Substitutions in an antibody Fv against an SRPBCC family protein

The starting design was an antibody Fv, modelled across strands and loops of an SRPBCC family protein from Planctomycetota. All structures and outcomes here came from computation, and none was measured in an experiment.

Starting design: VH: QVQLVQSGAEVKKPGASVKVSCKASGYTFTYYLMHWVRQAPGQGLEWVGWIRPHNGPPFYAQKFRGRVTMTRDTSISTAYMELSRLRSDDTAVYYCARGLTPGSINFFAYWGRGTLVTVSS VL: QAVLTQPPSVSGAPGQRVTISCTGSSSNGERLPAVHWYQQLPGTAPKLLIYGSSDRASGVPDRFSGSKSGTSASLAITGLQAEDEADYYCQSRFVRSKARVFGGGTQLTVL

Target: MVEREADGIWITLKEVIFAAPSEVAAAVATASGLCRWLAVIAEYPTEEGETLSISWDREWTHSTDVRVLAYECDRMNDGHARVKWEWFPTPLHEHSTPVELTVSPLPDKGGDTGGARVIVRHGPFLAIDGDLDAILPVADSAESWRWYLCNLRSVLEAKHDMRAIRPL

Co-folded model of the target and the binder:
């Protein structure tokens, strides 16, 4: 969902994943977890102010290097995580648009199956009213995060990584 | 055309500070990291760090942390590198450099002509 | 800390092939990340030749080529010309330090 808030335009995306909440939390809060669905390679410090590096290839030719703004992963209670990254959208945006991923367990009715909710909050985007070019970074970001969240669910529920090359 | 136009040569005494500028044109300044690389006379290239041109914090090479400050003025598409507590071994040509694409943050496709900074007593 | 090692000099006659090696040292035995190559003519800024180990930058002749295997990379120049006389640097981005590290440079002499 894309909404105007007091400080700009925000993307809010939700995904329910039927996997152990601790596994879902690790998927957003660890380097090996990110590599399952988002990164090819990741270097993920857990301290605020340090740099998260995501390689989009095996050789570090192209990478995203962004500051960790928040890191909360409660390994003792399992299934809770909150991470926030200083993100920069594609070339049209002049300000960082932080990305926050939050994982929380679903209510467990028997302990036999877990489940977690993942929430992505991305923004604020500084949109100029009536300027279509100001909207494109929002649209591109929402589409990309929706796709990657679907991949996260596919990997964790079905062990299928959607990033494989497909003929069109 | 992408152009990176740097400020002129500087002569400083040990213990002083220097601020080098790099004015960008021919592209959207805020979409690309700006890197700084130096080269001492007769020596190789040494990476100093990078800054995102809007209010993102810079990333400095470990050797320069505590002495370097990278800033910018987006209204004039200009990046700055300030080096404090200068020593004679800081004598070098200081280059600004940009990657090939916005996602190319690990190598340097466009270079300024360099700014010679001489530190002598 | 990891370094990139290049020979200090190489030479060749016009029309010949030369290669310049770039070897990474790694305390943990990891593969060398992508290697990029720069040409620096006397009194000028470096110019990107090769990125991603093997991709030529725009306007670079196809007689320049790059390759990488394990902890080593190579720049090859065929059909050597007088204007190829320059310093050549390899460069990589190291994973843990996130440092962009240059080799020491290789002076190419055309005989």
């Amino acid at each position: 969902m894309v909404e105007r808030e007091a400080d700009g335009i925000w993307i809010t995306l939700k995904e329910v994943i039927f996997a152990a909440p601790s596994e879902v939390a690790a998927a957003v809060a660890t380097a090996s977890g990110l590599c399952r669905w988002l990164a090819v390679i990741a270097e993920y410090p857990t301290e605020e102010g340090e740099t998260l590096s995501i390689s989009w290839d095996r050789e570090w030719t192209h990478s995203t290097d962004v500051r960790v703004l928040a890191y909360e992963c409660d390994r003792m209670n399992d299934g809770h995580a909150r991470v926030k990254w200083e993100w920069f959208p594609t070339p049209l945006h002049e300000h960082s648009t932080p990305v926050e991923l939050t994982v929380s367990p679903l209510p467990d009715k028997g302990g036999d199956t877990g489940g977690a909710r993942v929430i992505v909050r991305h923004g604020p985007f500084l949109a100029i009213d009536g300027d279509l070019d100001a909207i494109l970074p929002v649209a591109d970001s929402a589409e990309s995060w929706r796709w990657y969240l679907c991949n996260l669910r596919s990997v964790l529920e079905a062990k299928h990584d959607m990033r494989a090359i497909r003929p069109l | 055309q992408v152009q990176l136009v740097q400020s002129g040569a500087e002569v400083k005494k040990p213990g002083a500070s220097v601020k080098v500028s790099c004015k960008a044109s021919g592209y959207t300044f805020t979409y690309y990291l700006m890197h700084w690389v130096r080269q001492a006379p007769g020596q190789g290239l040494e990476w100093v760090g990078w800054i995102r041109p809007h209010n993102g914090p810079p990333f400095y090479a470990q050797k320069f942390r505590g002495r370097v400050t990278m800033t910018r003025d987006t209204s004039i598409s200009t990046a700055y590198m300030e080096l404090s507590r200068l020593r004679s071994d800081d004598t070098a040509v200081y280059y600004c450099a940009r990657g090939l694409t916005p996602g190319s943050i690990n190598f340097f496709a466009y270079w300024g002509r360099g700014t010679l900074v001489t530190v002598s007593s | 800390q990891a370094v990139l090692t290049q020979p200090p000099s190489v030479s060749g006659a016009p029309g010949q092939r030369v290669t310049i090696s770039c070897t990474g040292s790694s305390s943990n035995g990891e593969r060398l990340p992508a290697v990029h190559w720069y040409q620096q003519l006397p009194g000028t800024a470096p110019k990107l030749l090769i990125y991603g180990s093997s991709d030529r930058a725009s306007g670079v002749p196809d007689r320049f080529s790059g390759s990488k295997s394990g902890t080593s990379a190579s720049l090859a120049i065929t059909g050597l010309q007088a204007e190829d006389e320059a310093d050549y640097y390899c460069q990589s981005r190291f994973v843990r330090s996130k440092a962009r590290v240059f080799g020491g440079g290789t002076q190419l002499t055309v005989l």

Numbering is sequential along each chain. Binder residues carry the label VH or VL, and all others belong to the target.

VL gathered around the target loop bearing E59 and W60, with salt bridges to the glutamate and packing against the tryptophan. VH covered the loop from F88 to S96 and laid its CDR-H3 along the strand from S63 to D65. Both chains reached D65. Each candidate was made from the best design so far, the parent sequence, and compared with it.

1. The first candidate combined VL R31D, VL P33R and VL R93K. In CDR-L1, the arginine had paired with E59 and the proline had rested on W60, while VL R93 in CDR-L3 had contacted S53, W60 and D65. The set was predicted to diminish binding greatly, and no reliable pose emerged. An aspartate facing E59 would plausibly turn attraction into repulsion, though its share could not be separated.

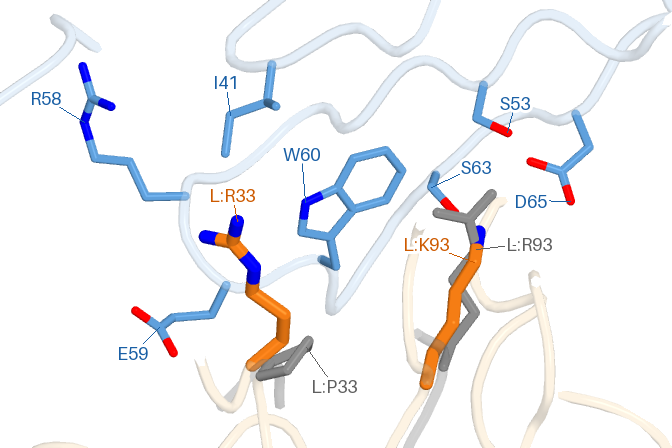
VL R93K and VL P33R are shown near target S53, E59, W60 and D65, with old side chains gray, new ones orange and target residues blue. Dashes in these pictures mark polar contacts in a single prediction; only those that persist from model to model count as bonds in the text.

2. Next came VH F59Y, at a CDR-H2 position that grazed T51, and VH I105R, where isoleucine had packed along S63, T64 and D65. This pair was predicted to be deleterious. The Fv could not be placed with confidence, perhaps because a long, charged side chain fitted poorly against the strand.

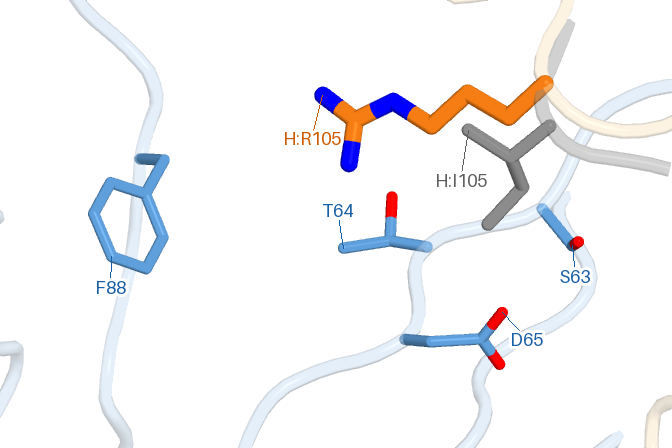
VH I105R is shown beside target S63, T64, D65 and F88.

3. VH F59L changed that same position near T51, together with VL A34L and VL R100K. The alanine had lain against E59 and T61, bonding backbone to backbone with E59, and the arginine had formed a salt bridge with D65. Predicted binding diminished sharply, leaving no trustworthy pose. Leucine may have been too bulky for such a close approach of backbones.

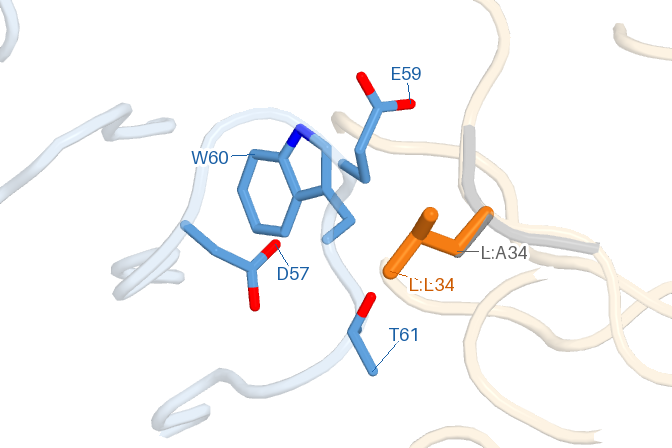
VL A34L is laid onto the parent's pose near target E59, W60 and T61.

4. This candidate carried VH G56F, VH P102V and VH N106Y. The glycine had brushed E86 and F88, and the proline P91, whereas the CDR-H3 asparagine had hydrogen-bonded to S63 and the W60 backbone. Together they were predicted to be strongly deleterious. No dependable complex resulted, but a tyrosine would probably struggle to reproduce the bonds of a short amide.

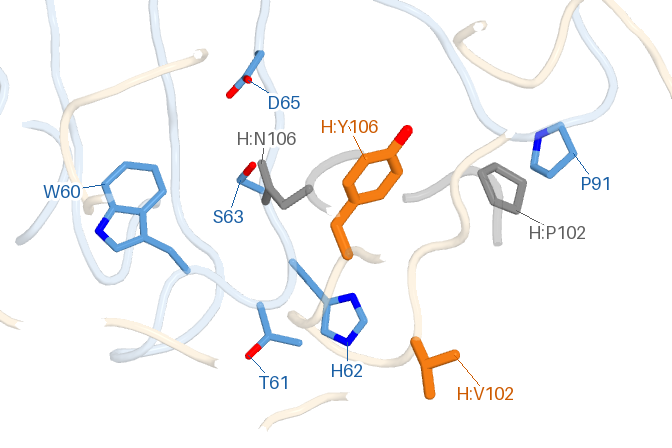
VH N106Y and VH P102V are overlaid on the parent's pose with target W60, S63 and P91.

5. VH Y31F, VH I105L and VL P33L were tried together. The CDR-H1 tyrosine had packed along P91 to H93 and bonded to that loop's backbone, the isoleucine had covered S63 to D65, and the proline had met W60. The prediction was for greatly diminished binding, with the pose unresolved. Losing a hydroxyl or reshaping a nonpolar contact might each have mattered.

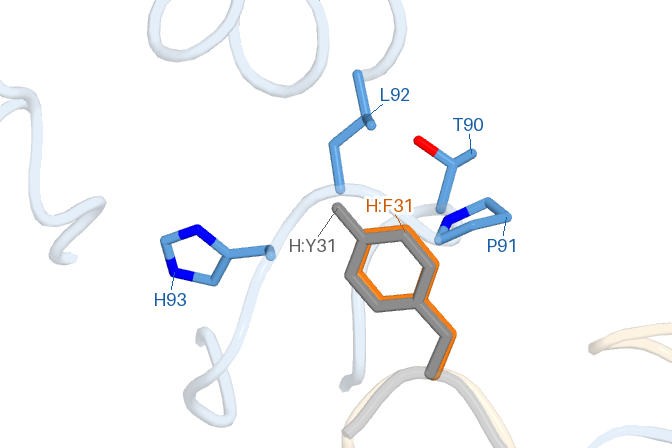
VH Y31F is placed on the parent's pose beside target P91, L92 and H93.

6. VH Y31W and VH I105K revisited the contacts with the P91 loop and the S63 strand. They came with VH H54R, at a CDR-H2 histidine that had packed against F88, H95 and S96 and bonded to the backbone of E94 and S96. The combination was predicted to be highly deleterious, and the starting design remained the parent sequence. With no credible pose, crowding by the longer side chains was only a possible explanation.

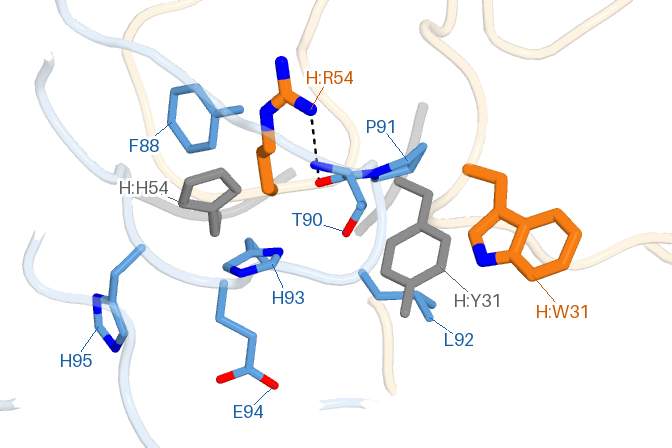
VH H54R and VH Y31W appear with target F88, P91, E94 and H95.

7. VH G103E put a side chain on a CDR-H3 glycine that had skimmed H62 and S63. With it, VL R93Y replaced the arginine that hydrogen-bonded to S53, lay on W60 and paired with D65. This candidate was predicted to boost binding greatly and became the parent sequence. VH E103 packed against W56 and made a backbone-to-backbone bond with S63. The tyrosine kept only the W60 contact, and VL R100 lost its bridge to D65. The glutamate's new contacts offered one explanation, but neither substitution was tested alone.

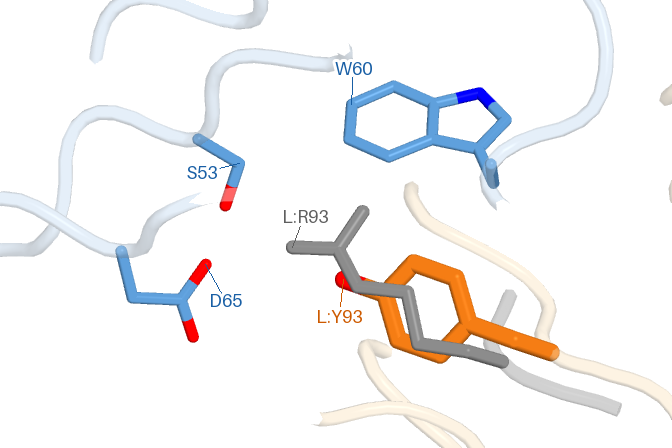
VL R93Y is shown with target S53, W60 and D65.

8. On that background came VH H54Y, VH E103Y and VH I105D. The histidine now sat against F88 and T90, the glutamate against W56 and S63, and the isoleucine along S63 to D65. The result was predicted to be about neutral, so the parent sequence stayed. VH Y54 packed against P89 and E94 to S96, VH Y103 reached F88, and VH D105 hydrogen-bonded to H62. New backbone bonds from VH S104 to S63 and from VH N106 to T61 may have offset what was lost.

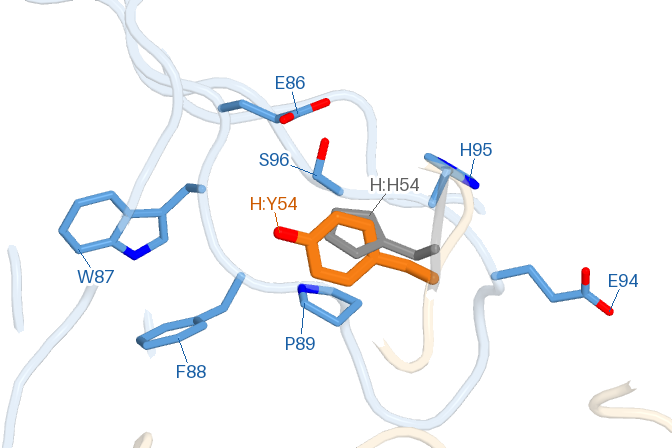
VH H54Y is drawn among target P89, E94, H95 and S96.

9. VH Y31H, VH L33F and VH R52T all lay around F88. The tyrosine had touched it lightly, the leucine and arginine had packed against it, and the arginine had also bonded to the D65 backbone. Binding was predicted to diminish steeply. The phenylalanine kept the F88 contact, but the histidine only grazed P91 and the threonine held no lasting contact, probably being too short to reach the strand.

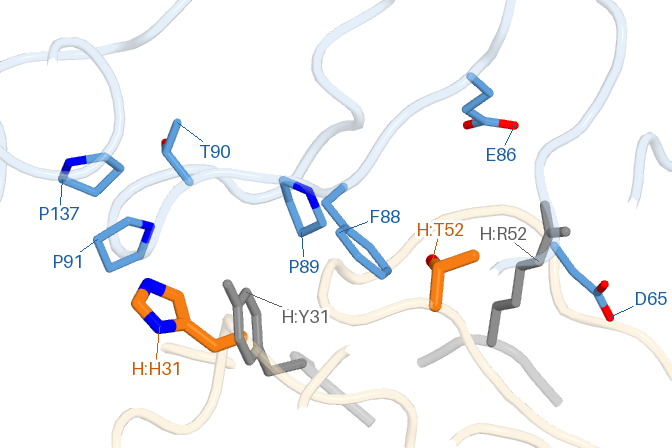
VH Y31H and VH R52T are shown near target D65, F88 and P91.

10. VH L33E changed the CDR-H1 leucine on F88, while VL L32V and VL R100L changed residues in marginal contact with E59 and D65, respectively. The predicted effect was severely deleterious, and no pose could be trusted. Burying a carboxylate against a phenyl ring was one plausible cost.

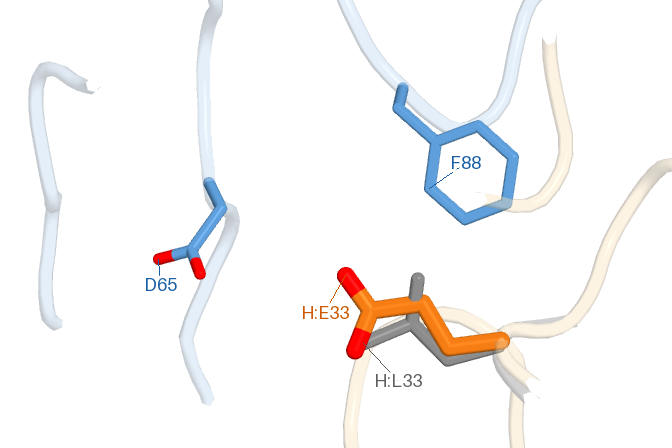
VH L33E is superimposed on the parent's pose near target D65 and F88.

11. VH N55S shortened a CDR-H2 residue with no stable target contact, and VL Y93R returned arginine to the position on W60. The pair was predicted to diminish binding and was not kept. The arginine regained its bonds to S53 and D65, while the serine only brushed E86 and S96. These contacts did not explain the decline.

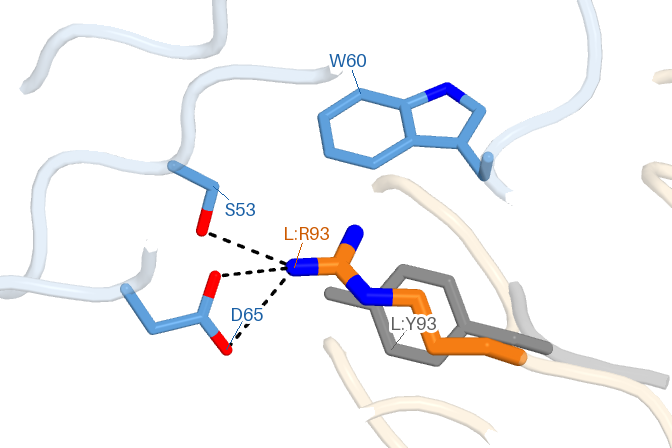
VL Y93R appears beside target S53, W60 and D65.

12. VH N55S and VL Y93R were then combined with VH P57F. In the parent sequence, the asparagine lacked a steady partner, the tyrosine lay on W60 and the CDR-H2 proline rested on R67. A large boost in binding was predicted, and all three were carried forward. The phenylalanine packed against R67, the serine hydrogen-bonded to E86, and the arginine again engaged S53, W60 and D65. VH T28 and VH T30 also settled against E94. Because only VH P57F distinguished this candidate from the previous one, it accounted for the difference on this background. An aromatic face can suit an arginine, and removing proline may have let the loop bring the serine to E86.

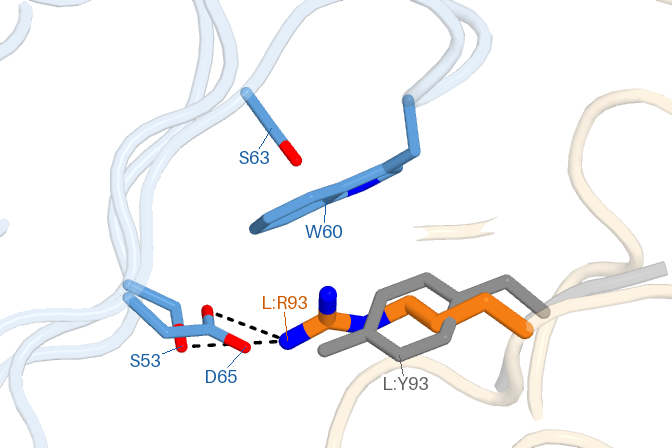
VL Y93R is drawn with target S53, W60, S63 and D65.

13. VH T30Y replaced a threonine now lying on E94, and VH N106L replaced the asparagine bonded to W60 and S63. They were predicted to be strongly deleterious, and the model gave no convincing pose. Leucine is close to asparagine in size but cannot make its side-chain hydrogen bonds. Along with candidate 4, this suggested a need for the amide, although neither changed it alone.

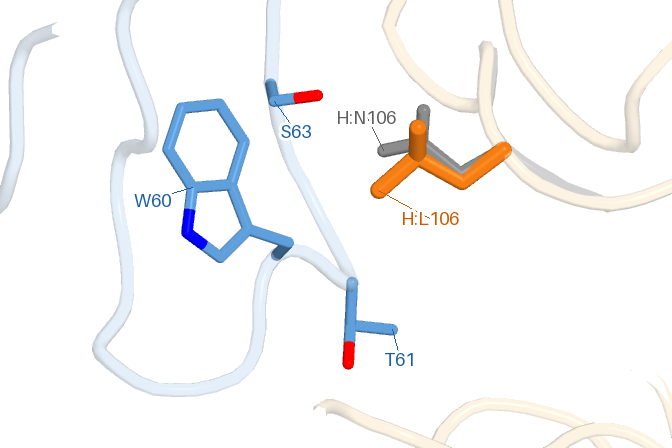
VH N106L is laid onto the parent's pose beside target W60, T61 and S63.

14. VH R52V and VH F57A shortened the side chains that met the D65 backbone and R67, while VL G52H enlarged a CDR-L2 residue just touching T61. Predicted binding was much diminished. The valine found F88 and the histidine packed against T61, but the alanine merely grazed E86, and the CDR-H1 threonines left E94. The new packing apparently could not replace the hold on D65 and R67.

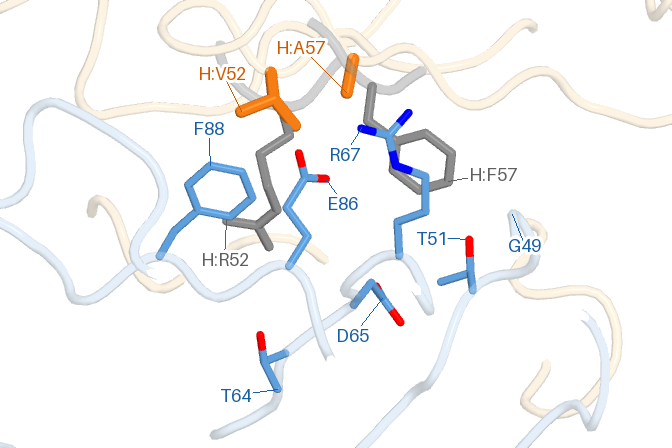
VH F57A and VH R52V are shown with target D65, R67, E86 and F88.

15. Another candidate joined VH I105N, at the contact with S63 to D65, to VL P33V and VL R93Y. Both VL residues had flanked W60, and the arginine had also bonded to S53 and D65. This set was predicted to be deleterious. The valine packed against E59 and W60, the tyrosine kept only W60, and the asparagine made no persistent contact. A looser grip on the strands was a likely cause.

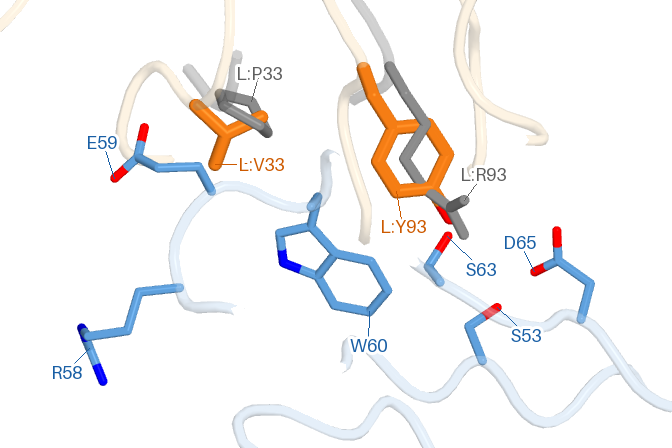
VL R93Y and VL P33V appear near target S53, E59, W60 and D65.

16. VH R52K altered the arginine bonded to the D65 backbone, and VL R93H altered the one spanning S53, W60 and D65. These substitutions were predicted to diminish binding greatly. Lysine preserved the backbone bond, whereas histidine retained only the W60 packing. Elsewhere, hydrogen bonds from VH H54 to W87 and from VH E103 to W56 disappeared, suggesting a disturbance that spread across the interface.

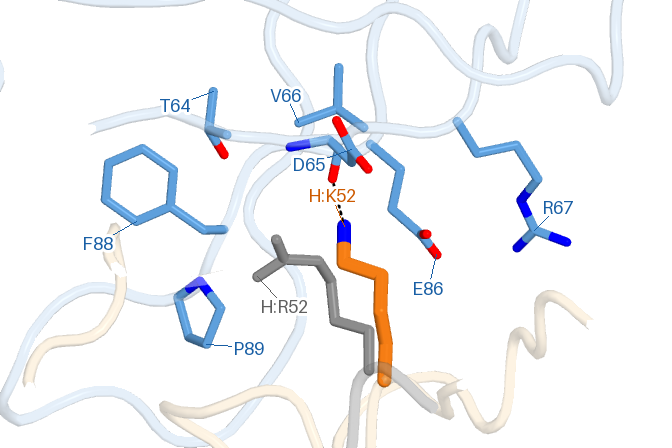
VH R52K is drawn near target D65, R67, E86 and F88.

17. VH H54E and VH S55D were combined with VL L32V. The histidine had bonded to the W87 backbone and packed against P89, H95 and S96, the serine had bonded to E86, and the leucine had skimmed E59. The candidate was predicted to be highly deleterious and had no reliable pose. Adjacent carboxylates would probably be repelled by a loop containing E86 and E94.

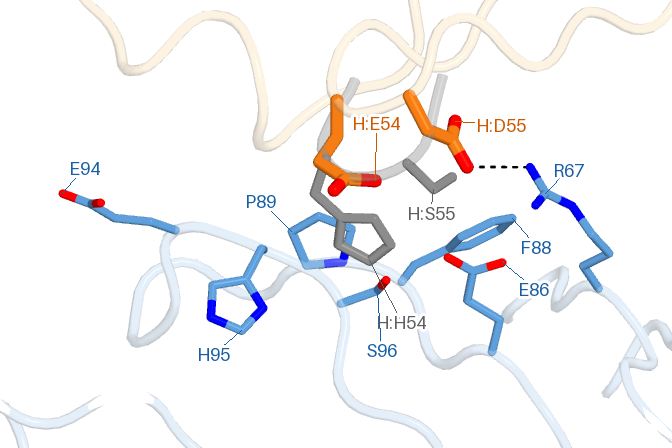
VH H54E and VH S55D are shown with target E86, P89, E94, H95 and S96.

Candidate 12 was the best overall, with predicted binding far above that of the starting design and a confidently modelled interface. It retained VH N55S, VH P57F and VH G103E, while VL position 93 had returned to its original arginine.

Final design: VH: QVQLVQSGAEVKKPGASVKVSCKASGYTFTYYLMHWVRQAPGQGLEWVGWIRPHSGFPFYAQKFRGRVTMTRDTSISTAYMELSRLRSDDTAVYYCARGLTPESINFFAYWGRGTLVTVSS VL: QAVLTQPPSVSGAPGQRVTISCTGSSSNGERLPAVHWYQQLPGTAPKLLIYGSSDRASGVPDRFSGSKSGTSASLAITGLQAEDEADYYCQSRFVRSKARVFGGGTQLTVL

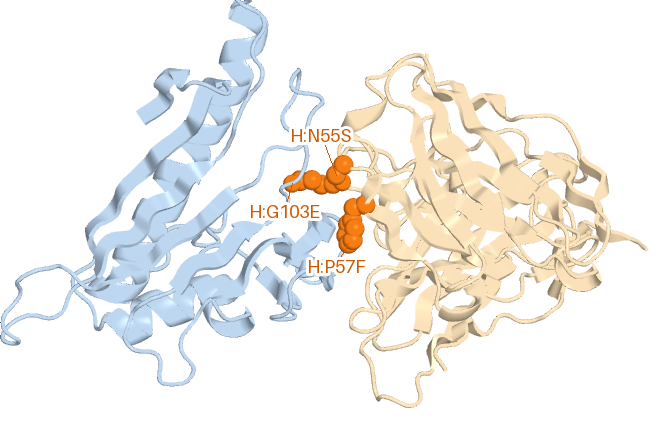
The whole final complex is shown with the target pale blue, the binder pale orange and the side chains that differ from the start as orange spheres.

So what did this target want from a binder? Around E59 and W60, the predictions favored positive charge beside compact nonpolar residues: VL R31 and VL K68 for the glutamate, a small VL A34 against its backbone, and VL P33 and VL V95 on the tryptophan. D65 was met by VH R52, VL R93 and VL R100, although tyrosine at VL 93 served well on one background.

Along the S63 strand, the favored CDR-H3 offered packing from VH I105, an amide at VH N106, and VH E103 reaching W56. One quite different combination at VH 54, 103 and 105 was about neutral, so that arrangement was not the only workable one. The best-isolated gain came from an aromatic VH F57 against R67, accompanied by a small hydroxyl at VH S55 for E86, while the rings of VH H54 and VH Y31 covered the loop from P89 to S96.

The predictions disfavored candidates that put acids opposite E59, E86 or F88, added bulk at VL 34, shortened VH R52 or removed the amide at VH 106. Those substitutions always came with others, so each caution remained an inference.